The binder covers a mostly helical surface of a helix-turn-helix domain-containing protein from Cupriavidus sp. amp6, where nonpolar side chains lie among polar and charged ones. It is an antibody Fv, with heavy chain (HC) and light chain (LC) variable domains numbered sequentially along each chain.

Target sequence: MKCTIELNDVEKRTLQELALGHPYEDFRARGQGMVLLDAGQRVHEIATQLDVSKKTVYNWMNAWREKGLCGLLNGHKGGRPRSLSEDM

Starting design: VH: EVQLVESGGGLVKPGGSLRLSCAASGFTLSDNLMNWVRQAPGKGLEWVGRIVSKYLGGPTDYAAPVKGRFTISRDDSKNTLYLQMNSLKSEDTAVYYCTTQPNPQYYFLVLAYWGQGTLVTVSS VL: QSVLTQPPSVSGAPGQRVTISCTGSSSSGGAINFAYWYQQLPGTAPKLIIYGKNNRPSGVPDRFSASKSGPSASLAITGLQAEDEADYYCQSIRFKKRPIPVFGTGTKVTVL

This is the structural model for those sequences.
């Protein structure tokens, strides 16, 4: 089994919305990564699908494990505007 | 009970336009991801596009063959989804379905509820 | 446009088991990420019958089951009945920048 993250229903809804609708591509990619981890995909499979490094995927996993959504939306490259992002 | 009813299909000539409607009941359409899927006669299913819920501004996405020609919108006061189809081609001939997943128990991009579909025929 | 490959048809006698494969392309890193299944009875809209790993919506009988492993997913129908004669589609998701649903080529199940 290659699943490393398991999401409850509220977390699934929130991350699915982030994955599709967030105005910034990097935040969409983070949501997409979490959705794929919840589906049991391995890190290298996720990295290939999202065209990111494996390290990036591990960083998303660690950020989620430490602080949940707040960890994932920590302001990285590309800048996050003060906008429609919502905290869980 | 979730229900979706498509309408507006018909015969149209190449280059023409048509607007499809999808009337929703049993849930708030604007709170949910809404999709259009089509099926050419005797063929398989093809995703056409979507409008994301209002929570993140309702962005739209389209399949490559229809991008620039089709526009998805909604009217929240009528709980109705629209597909505006312009510059129609013979390969757009299909039954068009609206679909949704209003239950958070479902997985990402599952198409849990479907209307009965409306036929669009693009023919000279 | 990416597609998932399914056999065009499978058949079985009443009471038998049939399986339908669904195989992804290498562009997904070698594994199917999601495998949902739809049944389309003649002249009707598709109906969701399997989501998640092996979850069935209410009203779908337990003789429908599914699994996935690596690049493949499979739908099994046991105790085949005449009303199971339909087209069946798998669905996965292509994740490049903007995730979209991707459907399999479809399989006609014939009950002999």
């Amino acid at each position: 089994m290659k699943c490393t993250i398991e999401l409850n229903d509220v977390e699934k809804r929130t991350l699915q919305e982030l994955a599709l609708g967030h105005p910034y591509e990097d935040f969409r990619a983070r949501g997409q990564g979490m959705v794929l981890l919840d589906a049991g995909q391995r890190v290298h499979e996720i990295a290939t699908q999202l065209d990111v490094s494996k390290k990036t995927v591990y960083n998303w996993m660690n950020a989620w494990r430490e602080k949940g959504l707040c960890g994932l939306l920590n302001g990285h490259k590309g800048g996050r505007p003060r906008s429609l992002s919502e905290d869980m | 009970e979730v229900q979706l009813v498509e309408s507006g299909g018909g015969l149209v000539k190449p280059g023409g336009s048509l607007r499809l409607s999808c009337a929703a009941s049993g849930f708030t359409l604007s709170d949910n991801l809404m999709n259009w899927v089509r099926q050419a006669p005797g063929k398989g299913l093809e995703w056409v596009g979507r409008i994301v819920s209002k929570y993140l501004g309702g962005p739209t996405d389209y399949a490559a063959p229809v991008k620039g020609r089709f526009t998805i919108s909604r009217d929240d006061s009528k709980n109705t989804l629209y597909l505006q189809m312009n510059s129609l081609k013979s390969e757009d001939t299909a039954v068009y379905y609206c679909t949704t997943q209003p239950n958070p128990q479902y997985y990402f991009l599952v198409l849990a509820y479907w209307g009965q579909g409306t036929l669009v025929t693009v023919s000279s | 446009q990416s597609v998932l490959t399914q056999p065009p048809s499978v058949s079985g006698a009443p009471g038998q088991r049939v399986t339908i494969s669904c195989t992804g392309s290498s562009s997904s890193g070698g594994a199917i990420n999601f495998a949902y299944w739809y049944q389309q009875l003649p002249g009707t809209a598709p109906k969701l019958i399997i989501y998640g790993k092996n979850n069935r919506p209410s009203g779908v009988p337990d003789r429908f089951s599914a699994s996935k492993s690596g690049p493949s997913a499979s739908l099994a129908i046991t105790g085949l009945q005449a009303e199971d004669e339909a087209d069946y589609y798998c669905q996965s998701i292509r994740f490049k920048k903007r995730p979209i649903p991707v459907f399999g080529t479809g399989t006609k199940v014939t009950v002999l």

All structures and binding changes here are computed predictions, not measurements. At the outset, the HC loops gather around the target's Leu20 and reach Arg13, Gln16, Glu17 and Val35, while the LC loops meet Arg28, Gln32, Leu36, Gln41 and Gln49. Each candidate adds one mutation to the working design, the best so far, and is compared with it.

What happens with LC R98Y, in CDR-L3?

Result: Predicted binding is about the same. LC Arg98 lies against the target's Arg28, positive beside positive. Tyrosine removes that pairing but finds no lasting partner, and HC Val52 leaves the target's Leu20. Any relief from repulsion may be offset by lost contact. Arginine stays.

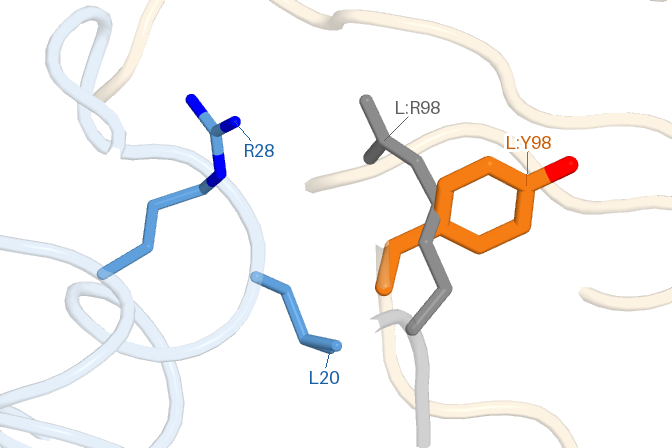
LC R98Y near the target's Leu20 and Arg28, with the old side chain gray, the new one orange and target residues blue. Throughout, dashed lines are the polar contacts of just the one model drawn; the description keeps to bonds found in a majority of the models.

How does LC A31L, in CDR-L1, fare?

Result: It comes out level in the prediction and is set aside. Alanine only grazes the target's Gln41 and Glu45, and the larger leucine settles against nothing. HC Val52 again leaves the target's Leu20, a contact that appears dispensable.

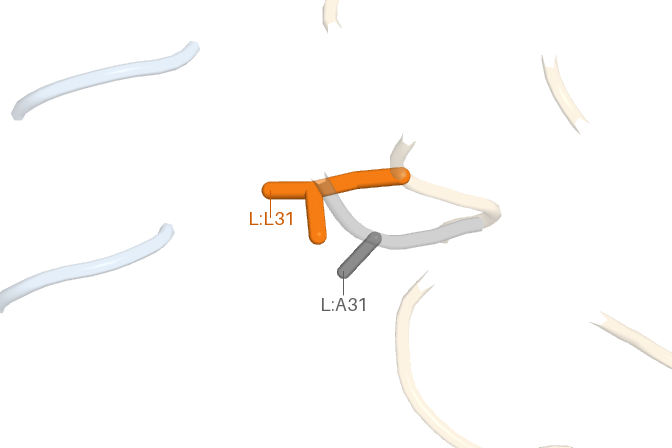
LC A31L, with the old binder overlaid on the new pose.

What does HC L33T do in CDR-H1?

Result: It is expected neither to help nor to hurt, so leucine remains. Threonine is smaller and more polar, but it still rests against the target's Leu20, perhaps through its methyl group. A new contact between HC Gln105 and the target's Asp9 brings no evident benefit.

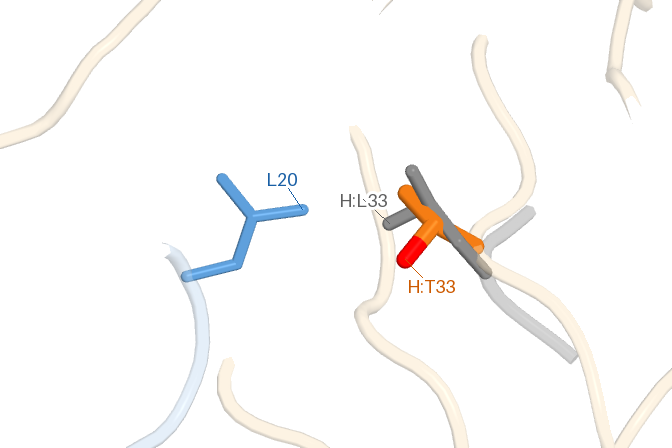
HC L33T beside the target's Leu20.

What about LC G29L, in CDR-L1?

Result: The prediction hardly moves, and glycine is kept. Glycine skims the target's Thr48 and leucine skims Gln49, so the added bulk finds little to hold. LC Asn33 loses its hydrogen bond to the target's Gln49 without an apparent net cost.

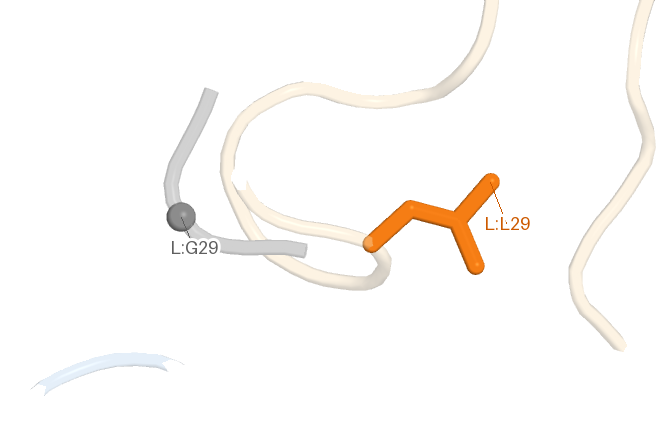
LC G29L, with the old binder superposed on the new pose.

How does the complex respond to HC N103R, in CDR-H3?

Result: The mutation is predicted to stabilize the complex and enters the working design. Asparagine has no regular partner, whereas arginine sits near the target's Arg13, a pairing that should be repulsive. HC Tyr106 now leans on Arg13, while HC Asp31 loses its backbone hydrogen bond to that residue and HC Leu33 and Val52 leave the target's Leu20. An aromatic ring suits arginine's flat, charged end, so Tyr106 may supply the gain, though the contacts do not settle this.

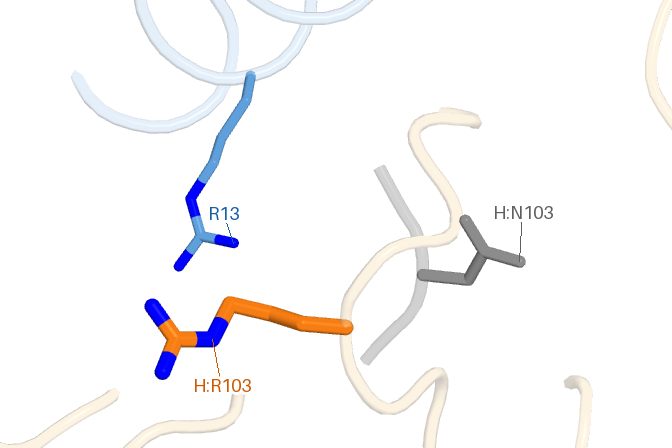
HC N103R near the target's Arg13.

What follows from LC N33R, in CDR-L1?

Result: This candidate comes out far behind in the prediction and is dropped. Asparagine fits against the target's Leu36 and Gln41 and hydrogen bonds to Gln49. Arginine keeps Gln41 but trades the others for a salt bridge with Glu45 and a hydrogen bond to the Gly40 backbone. HC Tyr106 also leaves the target's Arg13, and LC Phe95 leaves Leu50. A new salt bridge apparently cannot repay the loss of a compact fit.

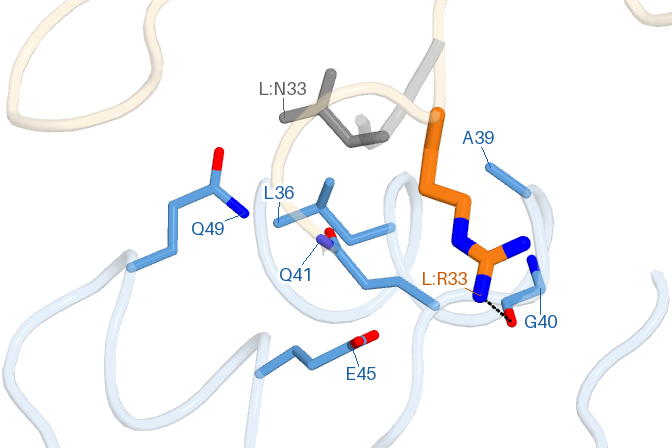
LC N33R with the target's Leu36, Ala39, Gly40, Gln41, Glu45 and Gln49.

Where does LC I32F, in the same loop, lead?

Result: It is expected to hurt, so isoleucine stays. In the working design, LC Ile32 makes a backbone hydrogen bond to the target's Gln41. Phenylalanine merely brushes Gln41, and HC Tyr106 loses the target's Arg13. The side chain may matter indirectly, by positioning the backbone.

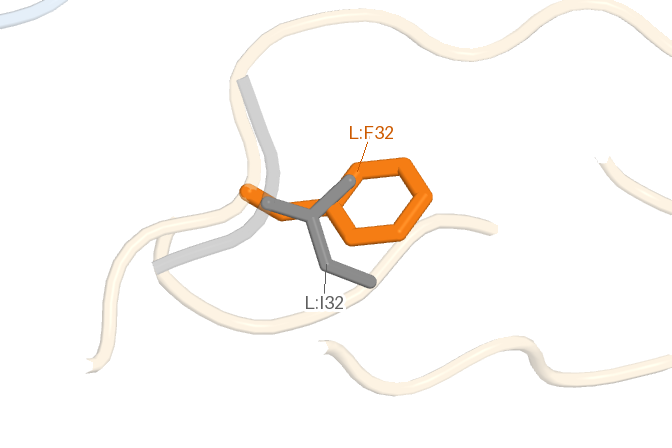
The LC I32F mutation in close-up.

What is the effect of HC F108H, in CDR-H3?

Result: The prediction has it destabilizing the complex, and it is rejected. Phenylalanine nestles among the target's Gln16, Ala19, Leu20 and Val35. Histidine keeps Leu20 and forms hydrogen bonds with Gln16 and Glu17, but gives up Ala19 and Val35. Other contacts shuffle, with HC Tyr106 leaving the target's Arg13. A polar ring seems a poor match for this largely nonpolar patch.

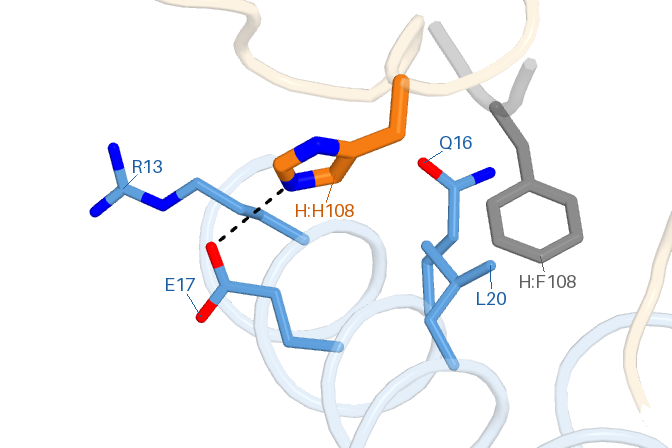
HC F108H with the target's Arg13, Gln16, Glu17 and Leu20, the old binder overlaid on the new pose.

How does LC I32G, in CDR-L1, compare?

Result: The working design stays ahead in the prediction. Glycine loses the backbone hydrogen bond to the target's Gln41, and neighboring LC Asn33 shifts from the target's Leu36 and Gln49 toward Ala39 and Gly40. Removing the side chain may loosen the loop.

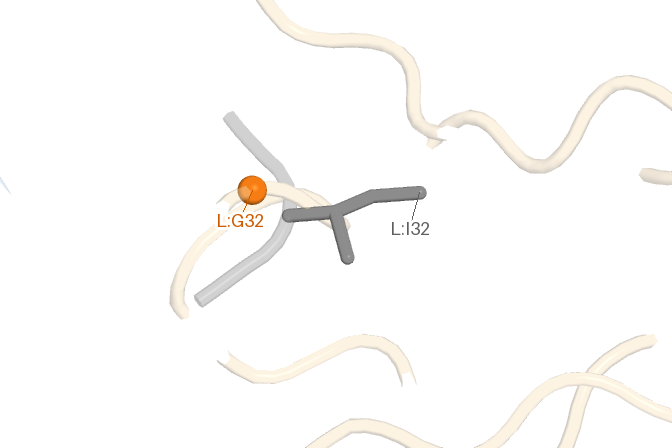
A close view of LC I32G.

What does LC A31P bring to that loop?

Result: Proline is predicted to destabilize the complex and is not kept. LC Ala31 now rests against the target's Glu45, a contact that proline loses, along with the one between HC Tyr106 and the target's Arg13. Leucine was tolerated here when alanine had little contact to lose, so either the changed setting or proline's rigid backbone could explain the difference.

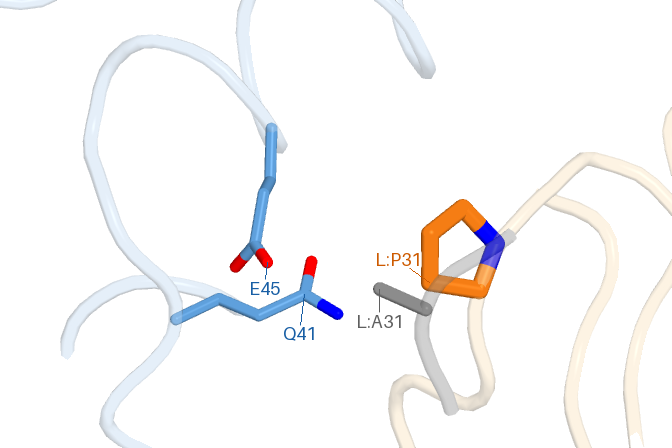
LC A31P near the target's Gln41 and Glu45.

What happens with HC F108V, in CDR-H3?

Result: It is expected to hurt badly, and phenylalanine remains. Valine still meets the target's Gln16 and Val35 but no longer reaches Ala19 or Leu20. LC Phe95 moves from the target's Leu50 to Val35. Nonpolar character alone seems insufficient without the ring's reach.

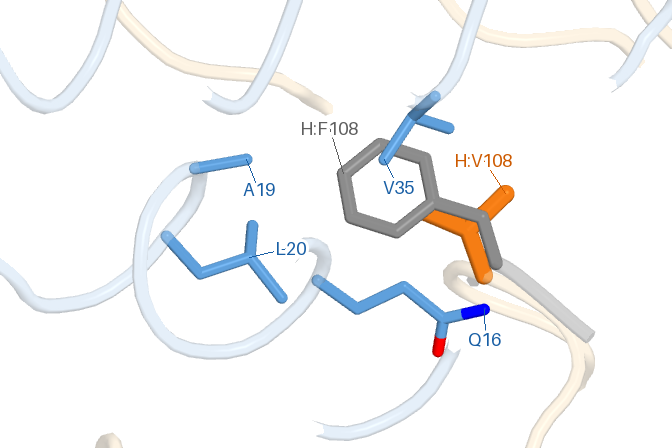
HC F108V among the target's Gln16, Ala19, Leu20 and Val35.

How does LC I32A fare in CDR-L1?

Result: This candidate falls behind in the prediction and is discarded. As with glycine, the backbone hydrogen bond to the target's Gln41 disappears and LC Asn33 lets go of Leu36 and Gln49. A methyl group appears too small to keep the loop arranged.

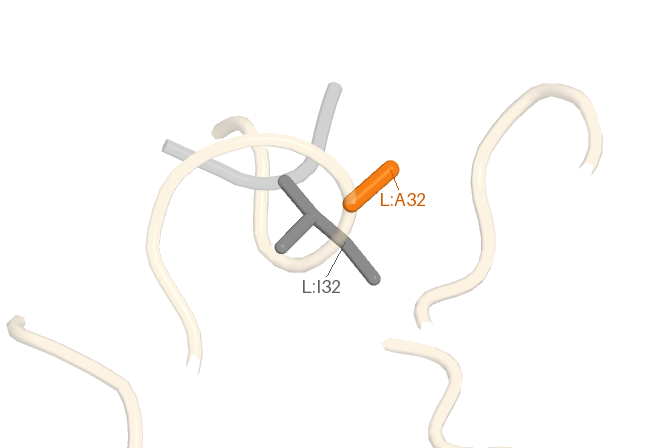
The LC I32A mutation up close.

And LC I32Y, at the same position?

Result: Tyrosine is expected to hurt, leaving the working design unchanged. It makes no stable contact with the target, and although LC Phe34 gains the target's Leu36, the bond to Gln41 is gone. Large or small, every replacement so far loses that bond, which suggests a shared cause.

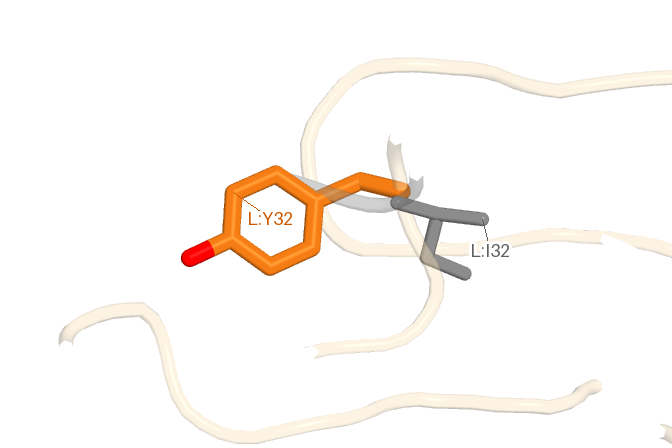
A close-up of LC I32Y.

What does LC K96G do in CDR-L3?

Result: It comes out ahead in the prediction and is carried forward. Lysine only skirts the target's Thr48 and Gln49, whereas glycine makes a backbone hydrogen bond to Gln32. LC Phe95 shifts from the target's Leu50 to Val35, and LC Pro99 leaves Leu20. Glycine's flexibility may let the loop settle against Gln32, at the cost of a side chain that was doing little.

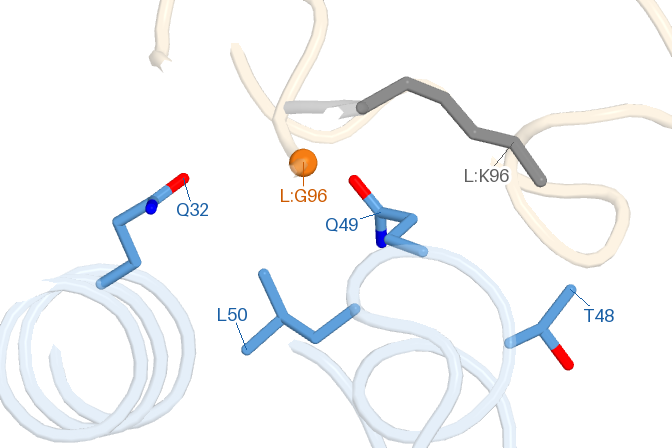
LC K96G with the target's Gln32, Thr48, Gln49 and Leu50.

What follows from HC R50F, in CDR-H2?

Result: Phenylalanine is predicted to stabilize the complex and joins the working design. Arginine hardly meets the target's Leu20, while the ring lies against it. HC Leu33 and LC Arg98 also close in on Leu20, and LC Pro99 gains the target's Ala19. Replacing a charge with a nonpolar face probably helps bury this leucine.

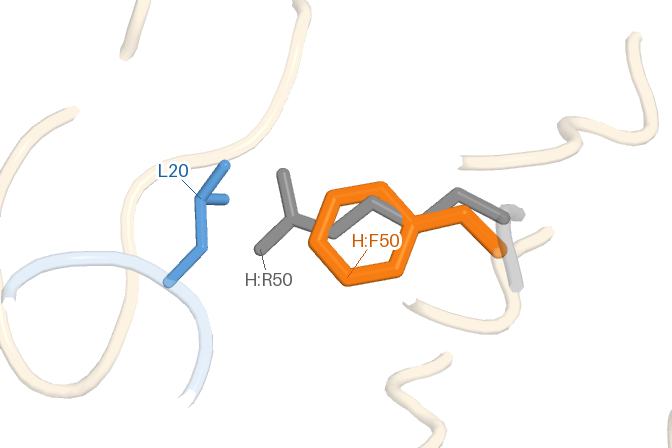
HC R50F beside the target's Leu20.

How does LC I32F behave in this updated working design?

Result: The prediction is essentially unchanged, so isoleucine is retained. Ile32 now only brushes the target's Gln41, and phenylalanine has no persistent contact. With the backbone hydrogen bond already absent, there may be little left to lose. A mutation's effect can depend on the design around it.

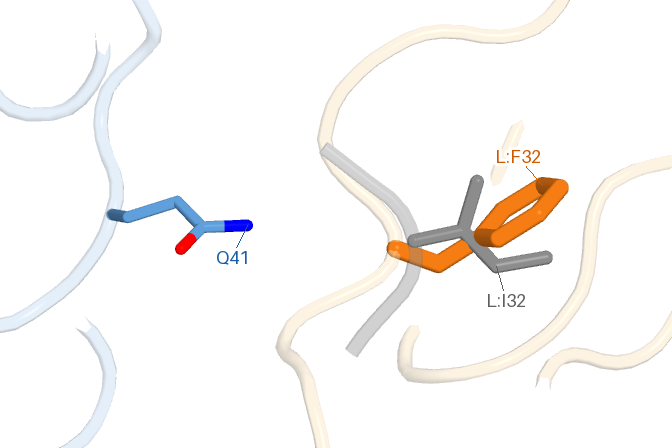
LC I32F near the target's Gln41.

What about HC F108G, in CDR-H3?

Result: It is predicted to destabilize the complex and is left out. The ring's contacts with the target's Gln16, Leu20 and Val35 give way to a backbone hydrogen bond to Gln16. As with histidine and valine, incomplete coverage of the patch is the likely cost. The contacts do not clearly explain why valine, in an earlier design, fares worse than glycine.

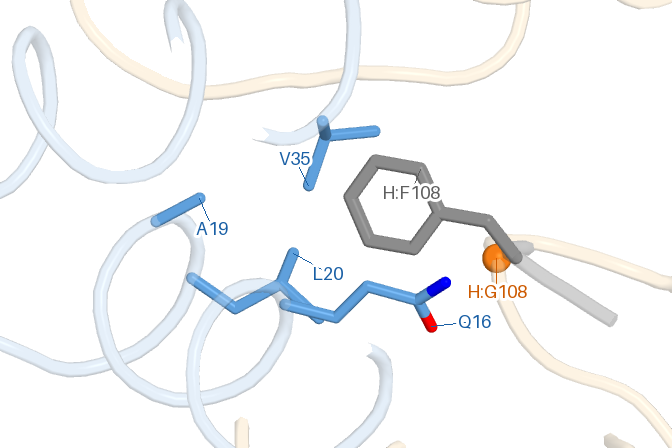
HC F108G with the target's Gln16, Ala19, Leu20 and Val35.

What is the effect of LC F95I, in CDR-L3?

Result: The candidate comes out behind in the prediction, and phenylalanine stays. The ring spans the target's Gln32, Val35 and Leu36. Isoleucine keeps Leu36 but otherwise turns to Gln49 and Leu50. Despite small gains elsewhere, HC Leu33 loses the target's Leu20 and HC Tyr55 loses Glu17, suggesting that the ring helps seat both chains.

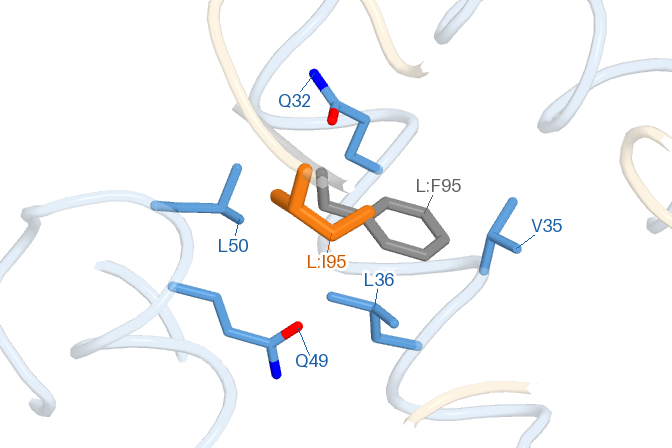
LC F95I among the target's Gln32, Val35, Leu36, Gln49 and Leu50.

The best design overall carries HC N103R, HC R50F and LC K96G. It comes out far ahead of the start in the prediction, with a confidently modelled interface.

Final design: VH: EVQLVESGGGLVKPGGSLRLSCAASGFTLSDNLMNWVRQAPGKGLEWVGFIVSKYLGGPTDYAAPVKGRFTISRDDSKNTLYLQMNSLKSEDTAVYYCTTQPRPQYYFLVLAYWGQGTLVTVSS VL: QSVLTQPPSVSGAPGQRVTISCTGSSSSGGAINFAYWYQQLPGTAPKLIIYGKNNRPSGVPDRFSASKSGPSASLAITGLQAEDEADYYCQSIRFGKRPIPVFGTGTKVTVL

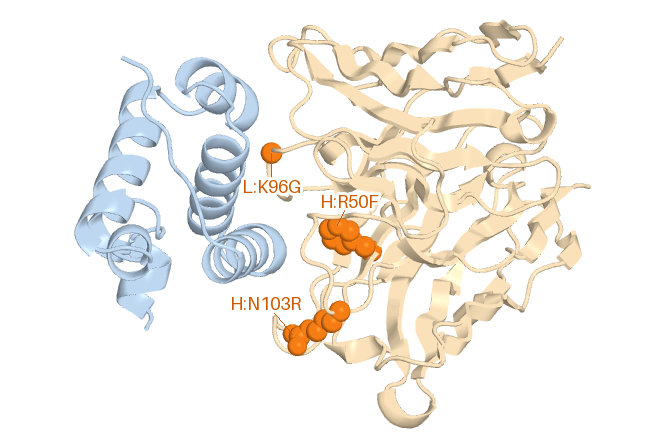
The whole final complex, with the target pale blue, the binder pale orange and side chains that differ from the start as orange spheres.

For this target, the predictions favor nonpolar cover over Leu20, Val35 and Leu36. Phenylalanine is preferred at HC 50, HC 108 and LC 95, with HC Leu33, HC Leu109 and LC Pro99 helping to enclose Leu20. Around that core, they favor a compact asparagine at LC 33 beside the target's Leu36 and Gln49, and glycine at LC 96 for a backbone bond to Gln32. Arginine is favored at HC 103, where it accompanies HC Tyr106 resting on the target's Arg13.

The predictions argue against shrinking the rings at HC 108 and LC 95, making HC 108 polar, or putting arginine at LC 33 or proline at LC 31. Isoleucine is the safest choice at LC 32, especially when its backbone bonds to the target's Gln41. Extra bulk at the fringe of CDR-L1 brings no predicted gain, and new hydrogen bonds or salt bridges are not expected to pay when they displace a good nonpolar fit.